# Fitting a nanobody to a surface of loops and strands

How does a binder grip a surface that mixes nonpolar side chains with exposed backbone and charged groups? Nonpolar patches reward close packing, while polar groups need partners to replace the water they lose. This is the problem posed by the target, an aldehyde dehydrogenase domain-containing protein from Embleya, possibly represented here by a single domain.

Target sequence: METFEVLIYPYNPQDMPPTARGPAVRSATVRPTGEEGATGHPRYAGDGVQADIDPTTGTVEAITVDGAELEDGWSARVADA

Starting nanobody (VHH): QVQLQESGGGLVQPGGSLRLSCAASGSTFGIKVIGWYRQVPGKERELVATILNSGRTFFADSARGRFTISRGNAKNTVYLQMNNLKPEDTAVYYCWSYSEYEEPPFTWGQGTQVTVSS

This is the structural model for those sequences.
């Protein structure tokens, strides 16, 4: 049961008050690939998204969307994290 | 402030086409993302398509291959071309924008009704 929903935002939600936050521009359900990223966290993939996720904290690293890095100032997080 | 005005909705038969327009006005220089959500009565809004300043686009699975999104020459208008429409596409379509230098940074349009029925 190691799936996550990853939400992608065109801003960093942590830098905004909750009342100013808007919708995610994309979501993906991701599952473990069996590989690890450079920091040792498991690599997850699904729905065109690949990310290295610390399953204990929900921290998202090294994310790509359809093979491209996120735009500057964009963010991704695990839903309910 | 950014204001968004949708147009182009209407009644169309299955298999038909519509082009929705989203015209942005006001402080549009800072807009980074424009996109479309839709809402069927009784359900939550769902993503349809997104276009970035770079021209990069994202589509929901239900729209991929049938819909395209583009920006007009004046950069302040975004078009959603909807082809091969199905009854399941019946919804109110909302344009929305993210503007990095606005407060509040997100703006929604008023919505335009698309009805696909034989």
């Amino acid at each position: 049961m190691e799936t996550f929903e990853v939400l992608i935002y065109p801003y960093n939600p942590q830098d905004m008050p909750p009342t100013a936050r808007g919708p995610a521009v994309r979501s993906a359900t991701v599952r473990p690939t069996g590989e690890e990223g450079a920091t040792g966290h498991p690599r997850y993939a699904g729905d065109g998204v690949q990310a290295d996720i610390d399953p204990t904290t929900g921290t998202v690293e090294a994310i790509t969307v359809d093979g491209a890095e996120l735009e500057d100032g964009w963010s991704a997080r695990v839903a309910d994290a | 402030q950014v204001q968004l005005q949708e147009s182009g909705g209407g009644l169309v038969q299955p298999g038909g086409s519509l082009r929705l327009s989203c015209a942005a006005s006001g402080s549009t220089f800072g807009i980074k993302v424009i996109g479309w959500y839709r809402q069927v009565p009784g359900k939550e809004r769902e993503l349809v398509a997104t276009i970035l300043n770079s021209g990069r686009t994202f589509f929901a699975d239900s729209a991929r291959g049938r819909f395209t999104i583009s920006r007009g020459n004046a950069k302040n208008t975004v078009y959603l071309q909807m082809n091969n429409l199905k009854p399941e596409d019946t919804a109110v379509y909302y344009c929305w924008s993210y503007s990095e230098y606005e407060e509040p940074p997100f703006t929604w349009g008023q919505g335009t009704q698309v009805t696909v029925s034989s």

Residues are numbered sequentially along each chain, not by an antibody scheme. Every structure and change in binding described here comes from calculation, with no measurement to confirm it. Each round makes one or two swaps in the current lead, the best design so far, and is judged against it.

## The CDR3 and CDR2 contacts

Round 1. Binder F106, in CDR3, rests against target Y11, R21, G22 and P23, while R56, in CDR2, only grazes the loop around target D66. What do R56N and F106L do together?

Result: Predicted affinity decreases, and the model cannot place the variant reliably. Leucine may cover the site less well than a ring, but the two swaps cannot be separated.

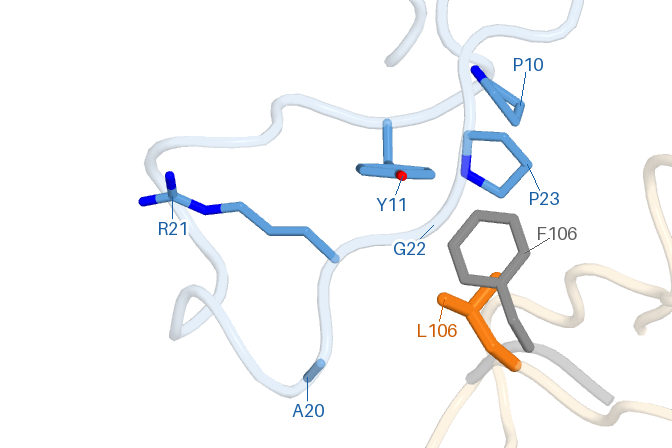
F106L near target Y11 and A20 to P23, with the old side chain gray, the new one orange and target residues blue. These views use one predicted model apiece and draw its polar contacts as dashes; only those that persist from model to model count as bonds in the text.

Round 2. F106Q puts a polar amide in place of that same ring beside target Y11 and R21 to P23. How does the trade fare?

Result: Predicted affinity increases greatly, and this variant becomes the current lead. Q106 hydrogen bonds to the backbone of target A20 and R21, and binder K32 gains a bond to the backbone of target P10. The exposed backbone here probably suits a polar partner better than a nonpolar cover.

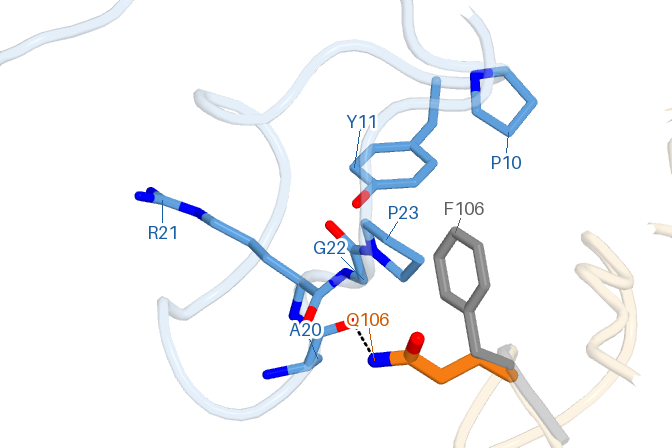
F106Q beside target Y11, A20, R21, G22 and P23.

Round 3. Binder F58, in CDR2, lies against target V25, R26, V65 and W74. What happens when F58Y adds a hydroxyl?

Result: Predicted affinity is about unchanged, so the lead stays. Y58 keeps the R26 contact and bonds to the backbone of target S27, perhaps just offsetting the packing it gives up.

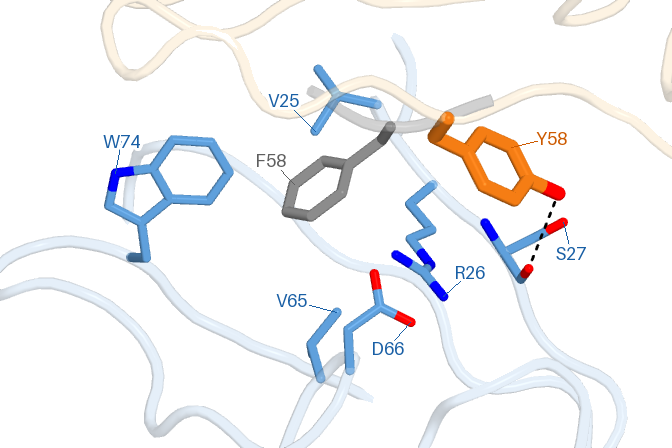
F58Y among target V25, R26, S27, V65 and W74.

Round 4. Binder L52, also in CDR2, touches target E71 and W74. How does L52R, a long cation, fare beside an acid and an aromatic ring?

Result: The calculation strongly disfavors it and finds no dependable binding geometry. Arginine could in principle pair with E71, but a compact nonpolar side chain probably fits W74 better.

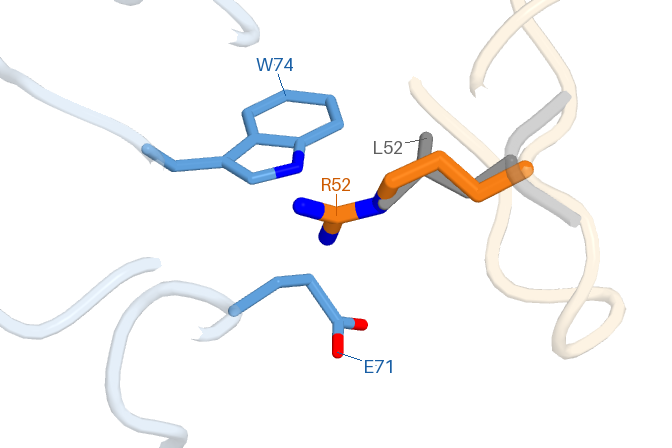
L52R laid onto the earlier design's pose, near target E71 and W74.

Round 5. Binder S54 hydrogen bonds to target E71, and Q106 to the backbone of target A20 and R21. What follows from S54N with Q106F?

Result: Predicted affinity decreases sharply. N54 still bonds to E71. F106 returns to its old packing, while the backbone bonds from 106 and from binder K32 disappear. Since this reverses round 2, position 106 is the likely cause.

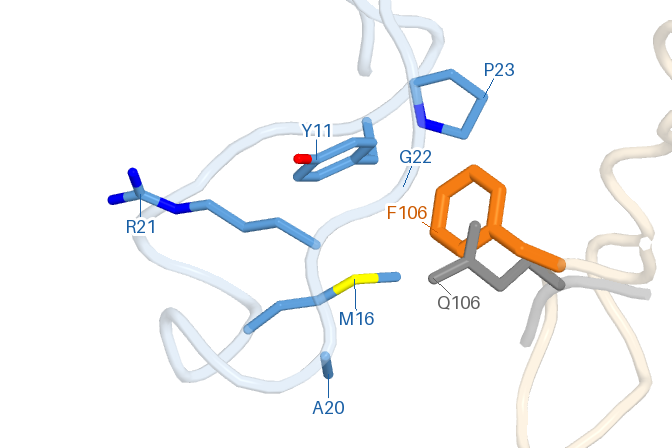
Q106F beside target Y11, A20, R21, G22 and P23.

Round 6. F58I replaces the binder's ring against target V25, R26, V65 and W74 with a branched aliphatic group. Is nonpolar character enough?

Result: The swap is heavily disfavored by the calculation, and the complex becomes uncertain. Tyrosine is tolerated here, so a flat ring lying along R26 seems to matter more than hydrophobicity alone.

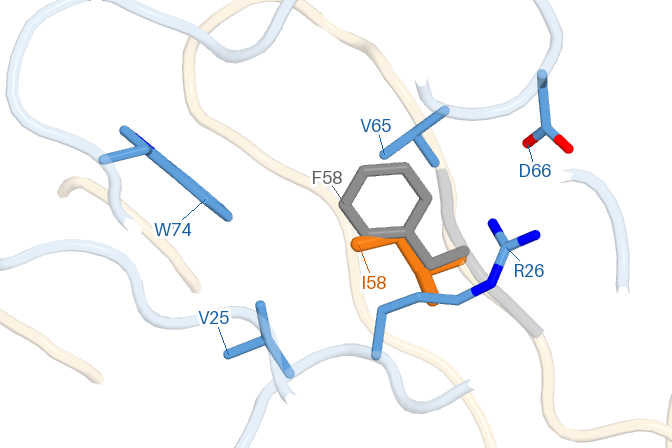
F58I laid onto the earlier design's pose, near target V25, R26, V65 and W74.

## Around target P10, M16 and V25

Round 7. Binder L52 meets target E71 and W74, and Y98, in CDR3, meets target P10, Y11 and M16. What comes of L52Q with Y98L?

Result: A large decrease in predicted affinity follows, with no trustworthy placement. One swap makes a nonpolar contact polar and the other removes a ring, and either could be responsible.

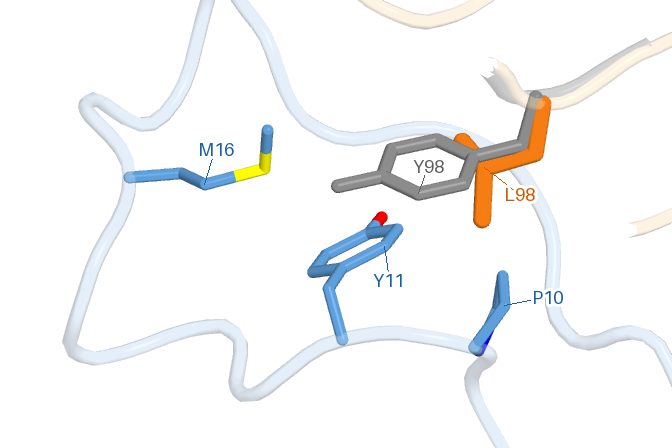
Y98L laid onto the earlier design's pose, near target P10, Y11 and M16.

Round 8. Binder T50 touches target V25 and bonds to its backbone, while P105 sits against target M16. How do two flexible methionines, T50M and P105M, compare?

Result: The calculation disfavors the pair by a wide margin and yields no reliable complex. Methionine lacks threonine's hydroxyl and may crowd V25, while losing proline may loosen CDR3.

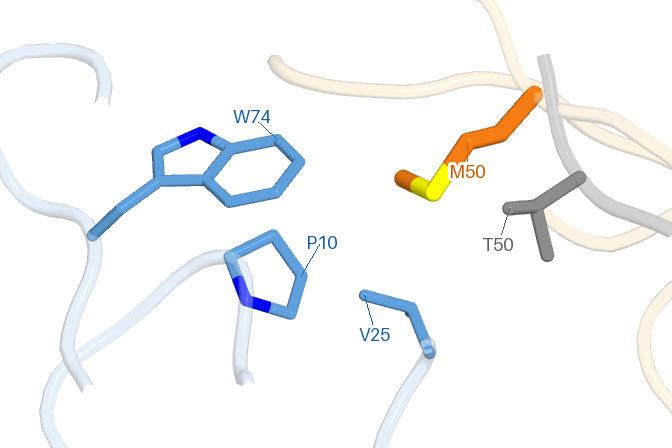
T50M near target P10, V25 and W74.

Round 9. Binder K32, in CDR1, bonds to the backbone of target P10, and W96, in CDR3, covers target P23 and V25. What do K32Y and W96I do?

Result: Predicted affinity decreases steeply, and the binding mode is unresolved. Losing lysine's amine or tryptophan's broad face could each explain it.

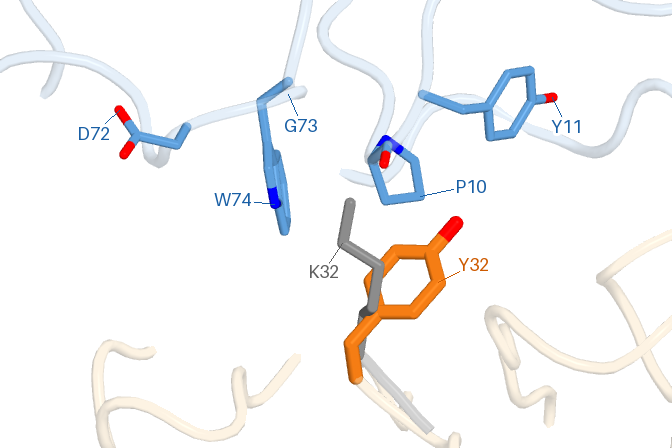
K32Y laid onto the earlier design's pose, near target P10, Y11, G73 and W74.

Round 10. T50S trims a methyl from the binder's contact with target V25, and L52R again replaces the leucine beside target E71 and W74. How does this combination fare?

Result: It is strongly disfavored by the calculation, again without a credible pose. L52R does this by itself, so little can be learned about serine at 50.

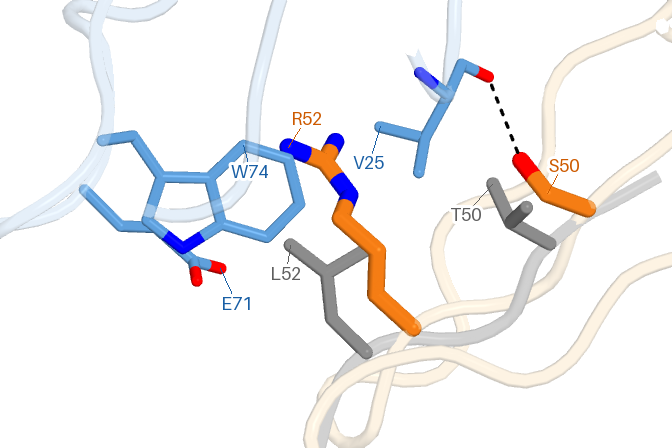
L52R and T50S near target V25, E71 and W74.

Round 11. In the current lead, binder R56 bonds to the backbone of target V65, A68 and E69, and Y98 contacts target P10, Y11 and M16. What do the conservative swaps R56K and Y98F bring?

Result: Predicted affinity increases, and both are carried forward. F98 keeps the same partners, while K56 only brushes target V65 and D66. The contacts do not explain the gain. Dropping a hydroxyl may suit the largely nonpolar patch, but neither swap is tested alone.

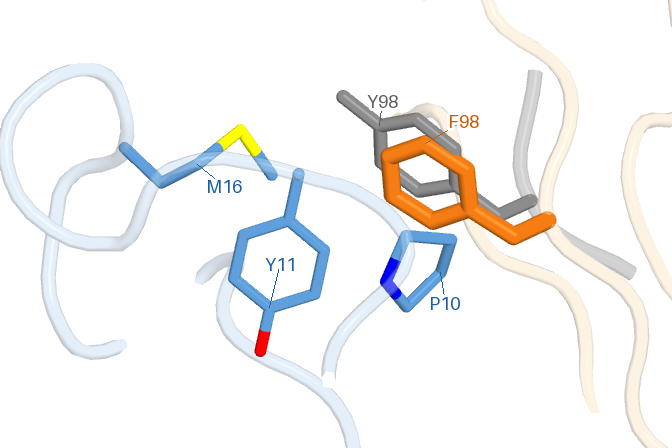
Y98F against target P10, Y11 and M16.

Round 12. Binder F98 now touches target P10, Y11 and M16, and Q106 still bonds to target A20 and R21. What if F98Y and Q106F restore the starting residues?

Result: Predicted affinity decreases greatly. Y98 loses M16, F106 merely rests against target A20 to G22, and binder K32 again loses its bond to P10. The resemblance to round 5 points toward position 106, though 98 may contribute.

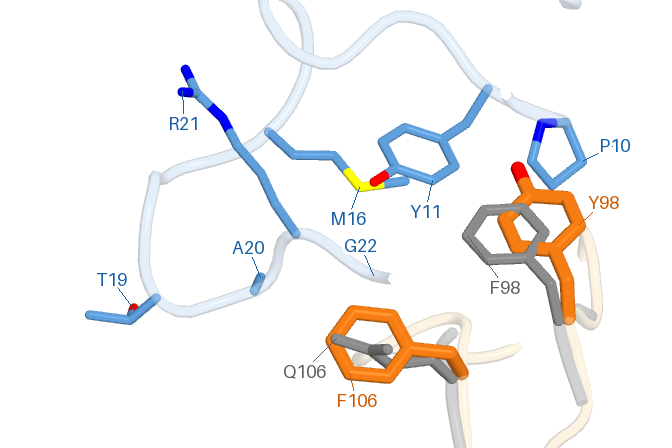
Q106F and F98Y near target P10, Y11, M16 and A20 to G22.

## CDR1 and the target strand

Round 13. Binder V33 touches target P10 and V25, and in this lead F58 lies against target R26. What happens when V33L and F58W enlarge both?

Result: The calculation disfavors the pair. Yet L33 additionally reaches target W74, and W58 spreads over target V25, R26, V65 and W74 and bonds to D66. Binder T50 loses its packing against V25, so the added bulk may displace an existing fit.

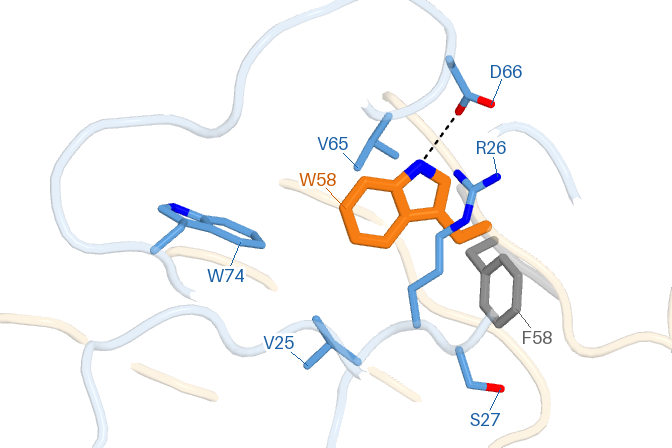
F58W among target V25, R26, V65, D66 and W74.

Round 14. Binder F29, in CDR1, has no lasting contact with the target, while F58 meets target R26. What do F29L and F58Y do?

Result: Predicted affinity holds about level, and neither is kept. L29 also makes no steady contact, and Y58 adds the bond to target S27's backbone, with no evident benefit, as in round 3.

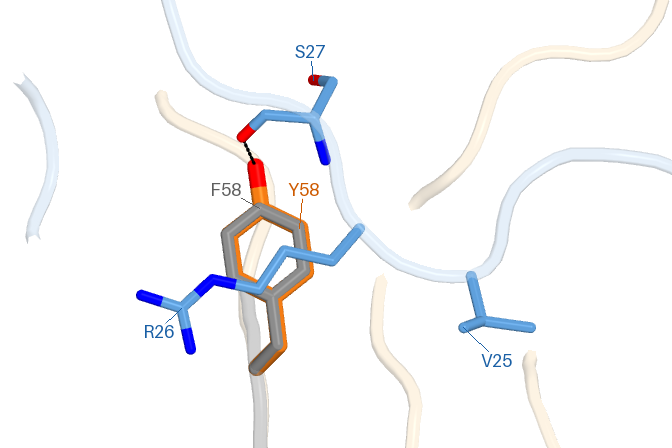
F58Y beside target V25, R26 and S27.

Round 15. Binder I31 likewise lacks a steady target contact. How does I31S fare when paired with F58Y, at the ring against target R26?

Result: The calculation favors this pair, which enters the current lead. Y58 again touches R26 and bonds to S27, while S31 gains no partner. Because F58Y was neutral earlier, I31S or the combination may be responsible, perhaps through the shape of CDR1. The contacts alone do not account for it.

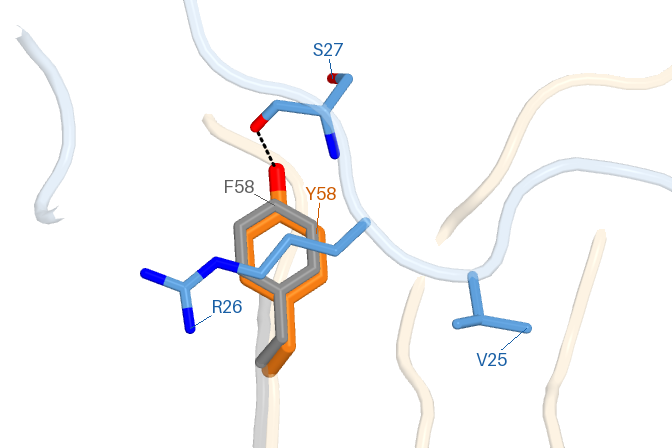
F58Y with target V25, R26 and S27.

## The rim of the interface

Round 16. In CDR3, binder E100 has no regular target partner, and P105 touches target M16. What follows from E100D with P105H?

Result: Predicted affinity is essentially the same, so the lead is retained. Neither new residue holds a contact, and Q106 loses its bond to target A20, but binder P104 takes over at M16. The loop seems able to compensate.

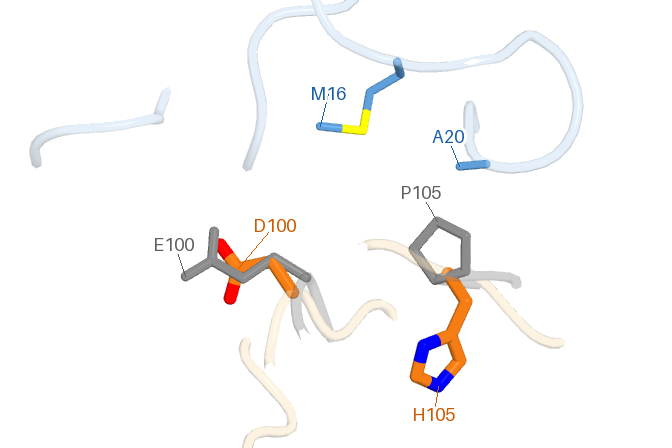
P105H and E100D with target M16 and A20.

Round 17. Neither binder E102 nor P104 steadily touches the target. Do E102G and P104Q make a difference?

Result: Predicted affinity decreases, although the new residues make no steady contacts either. Adding glycine and removing proline could make CDR3 more flexible and costlier to order, but that is conjecture.

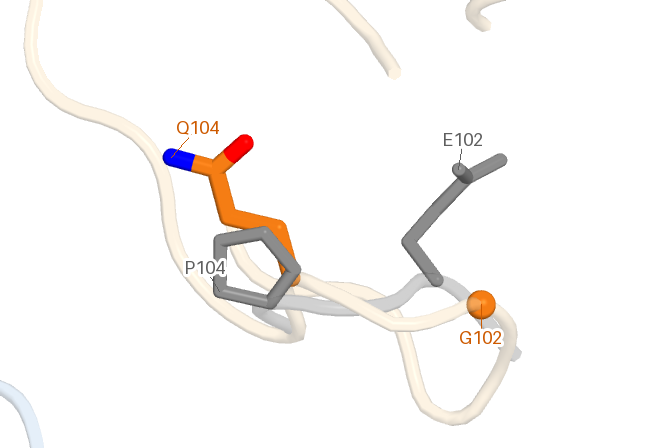
E102G and P104Q, with no target residue close enough to draw.

Round 18. Binder K56 now forms a salt bridge with target D66 but also sits near the positive target R26. What does reversing the charge with K56D do?

Result: The calculation shows no clear preference, and lysine stays. D56 has no lasting contact, so losing an attraction and a repulsion together may roughly cancel.

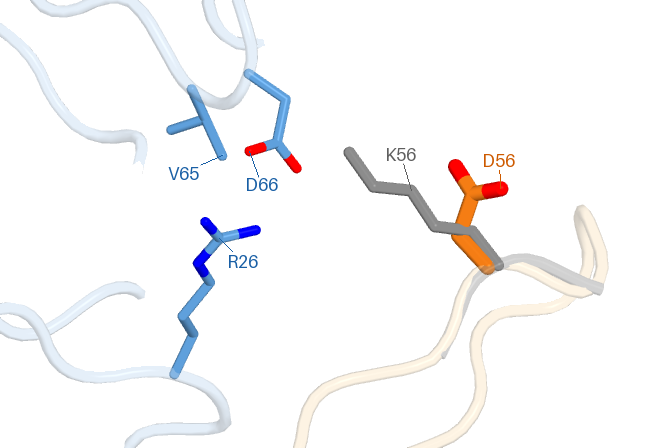
K56D near target R26, V65 and D66.

## What this target wants

The best design is the lead from round 15, carrying I31S, R56K, F58Y, Y98F and F106Q. Its predicted affinity is far above that of the start, and its interface is modelled with moderate confidence.

Final sequence: QVQLQESGGGLVQPGGSLRLSCAASGSTFGSKVIGWYRQVPGKERELVATILNSGKTYFADSARGRFTISRGNAKNTVYLQMNNLKPEDTAVYYCWSFSEYEEPPQTWGQGTQVTVSS

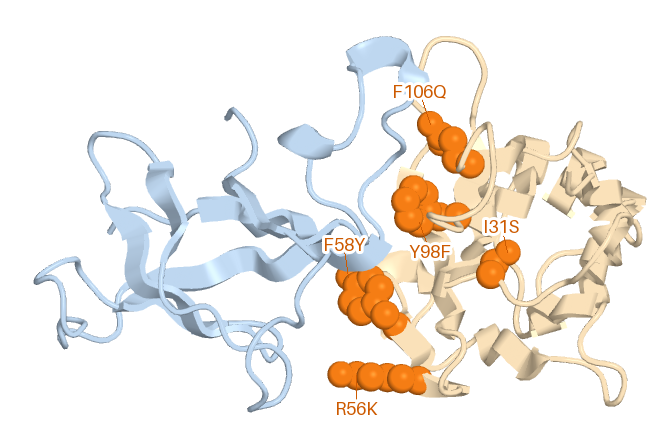
The whole final complex, with the target pale blue, the binder pale orange and side chains that differ from the start as orange spheres.

The predictions favor a nonpolar center flanked by hydrogen bonds to the target's backbone. Binder V33, Y37, L47, T50, W96 and W108 together cover target P10, P23 and V25, although the framework residues among them are never varied. The clearest preference is for glutamine at binder 106, facing the backbone of target A20 and R21. Binder K32, Y37, T50 and Y58 supply further backbone bonds.

The calculations also favor a compact nonpolar residue at binder 52 against target W74, and phenylalanine or tyrosine at 58 along target R26. The best design has phenylalanine at 98 against target P10 and Y11, and serine at 31, though each arrives with another swap. The charge at 56 appears to matter little.

The predictions argue against phenylalanine at 106, arginine at 52 and isoleucine at 58. On the weaker evidence of paired swaps, they also discourage enlarging 33 and 58 together, replacing K32 and W96 together, and loosening the tip of CDR3.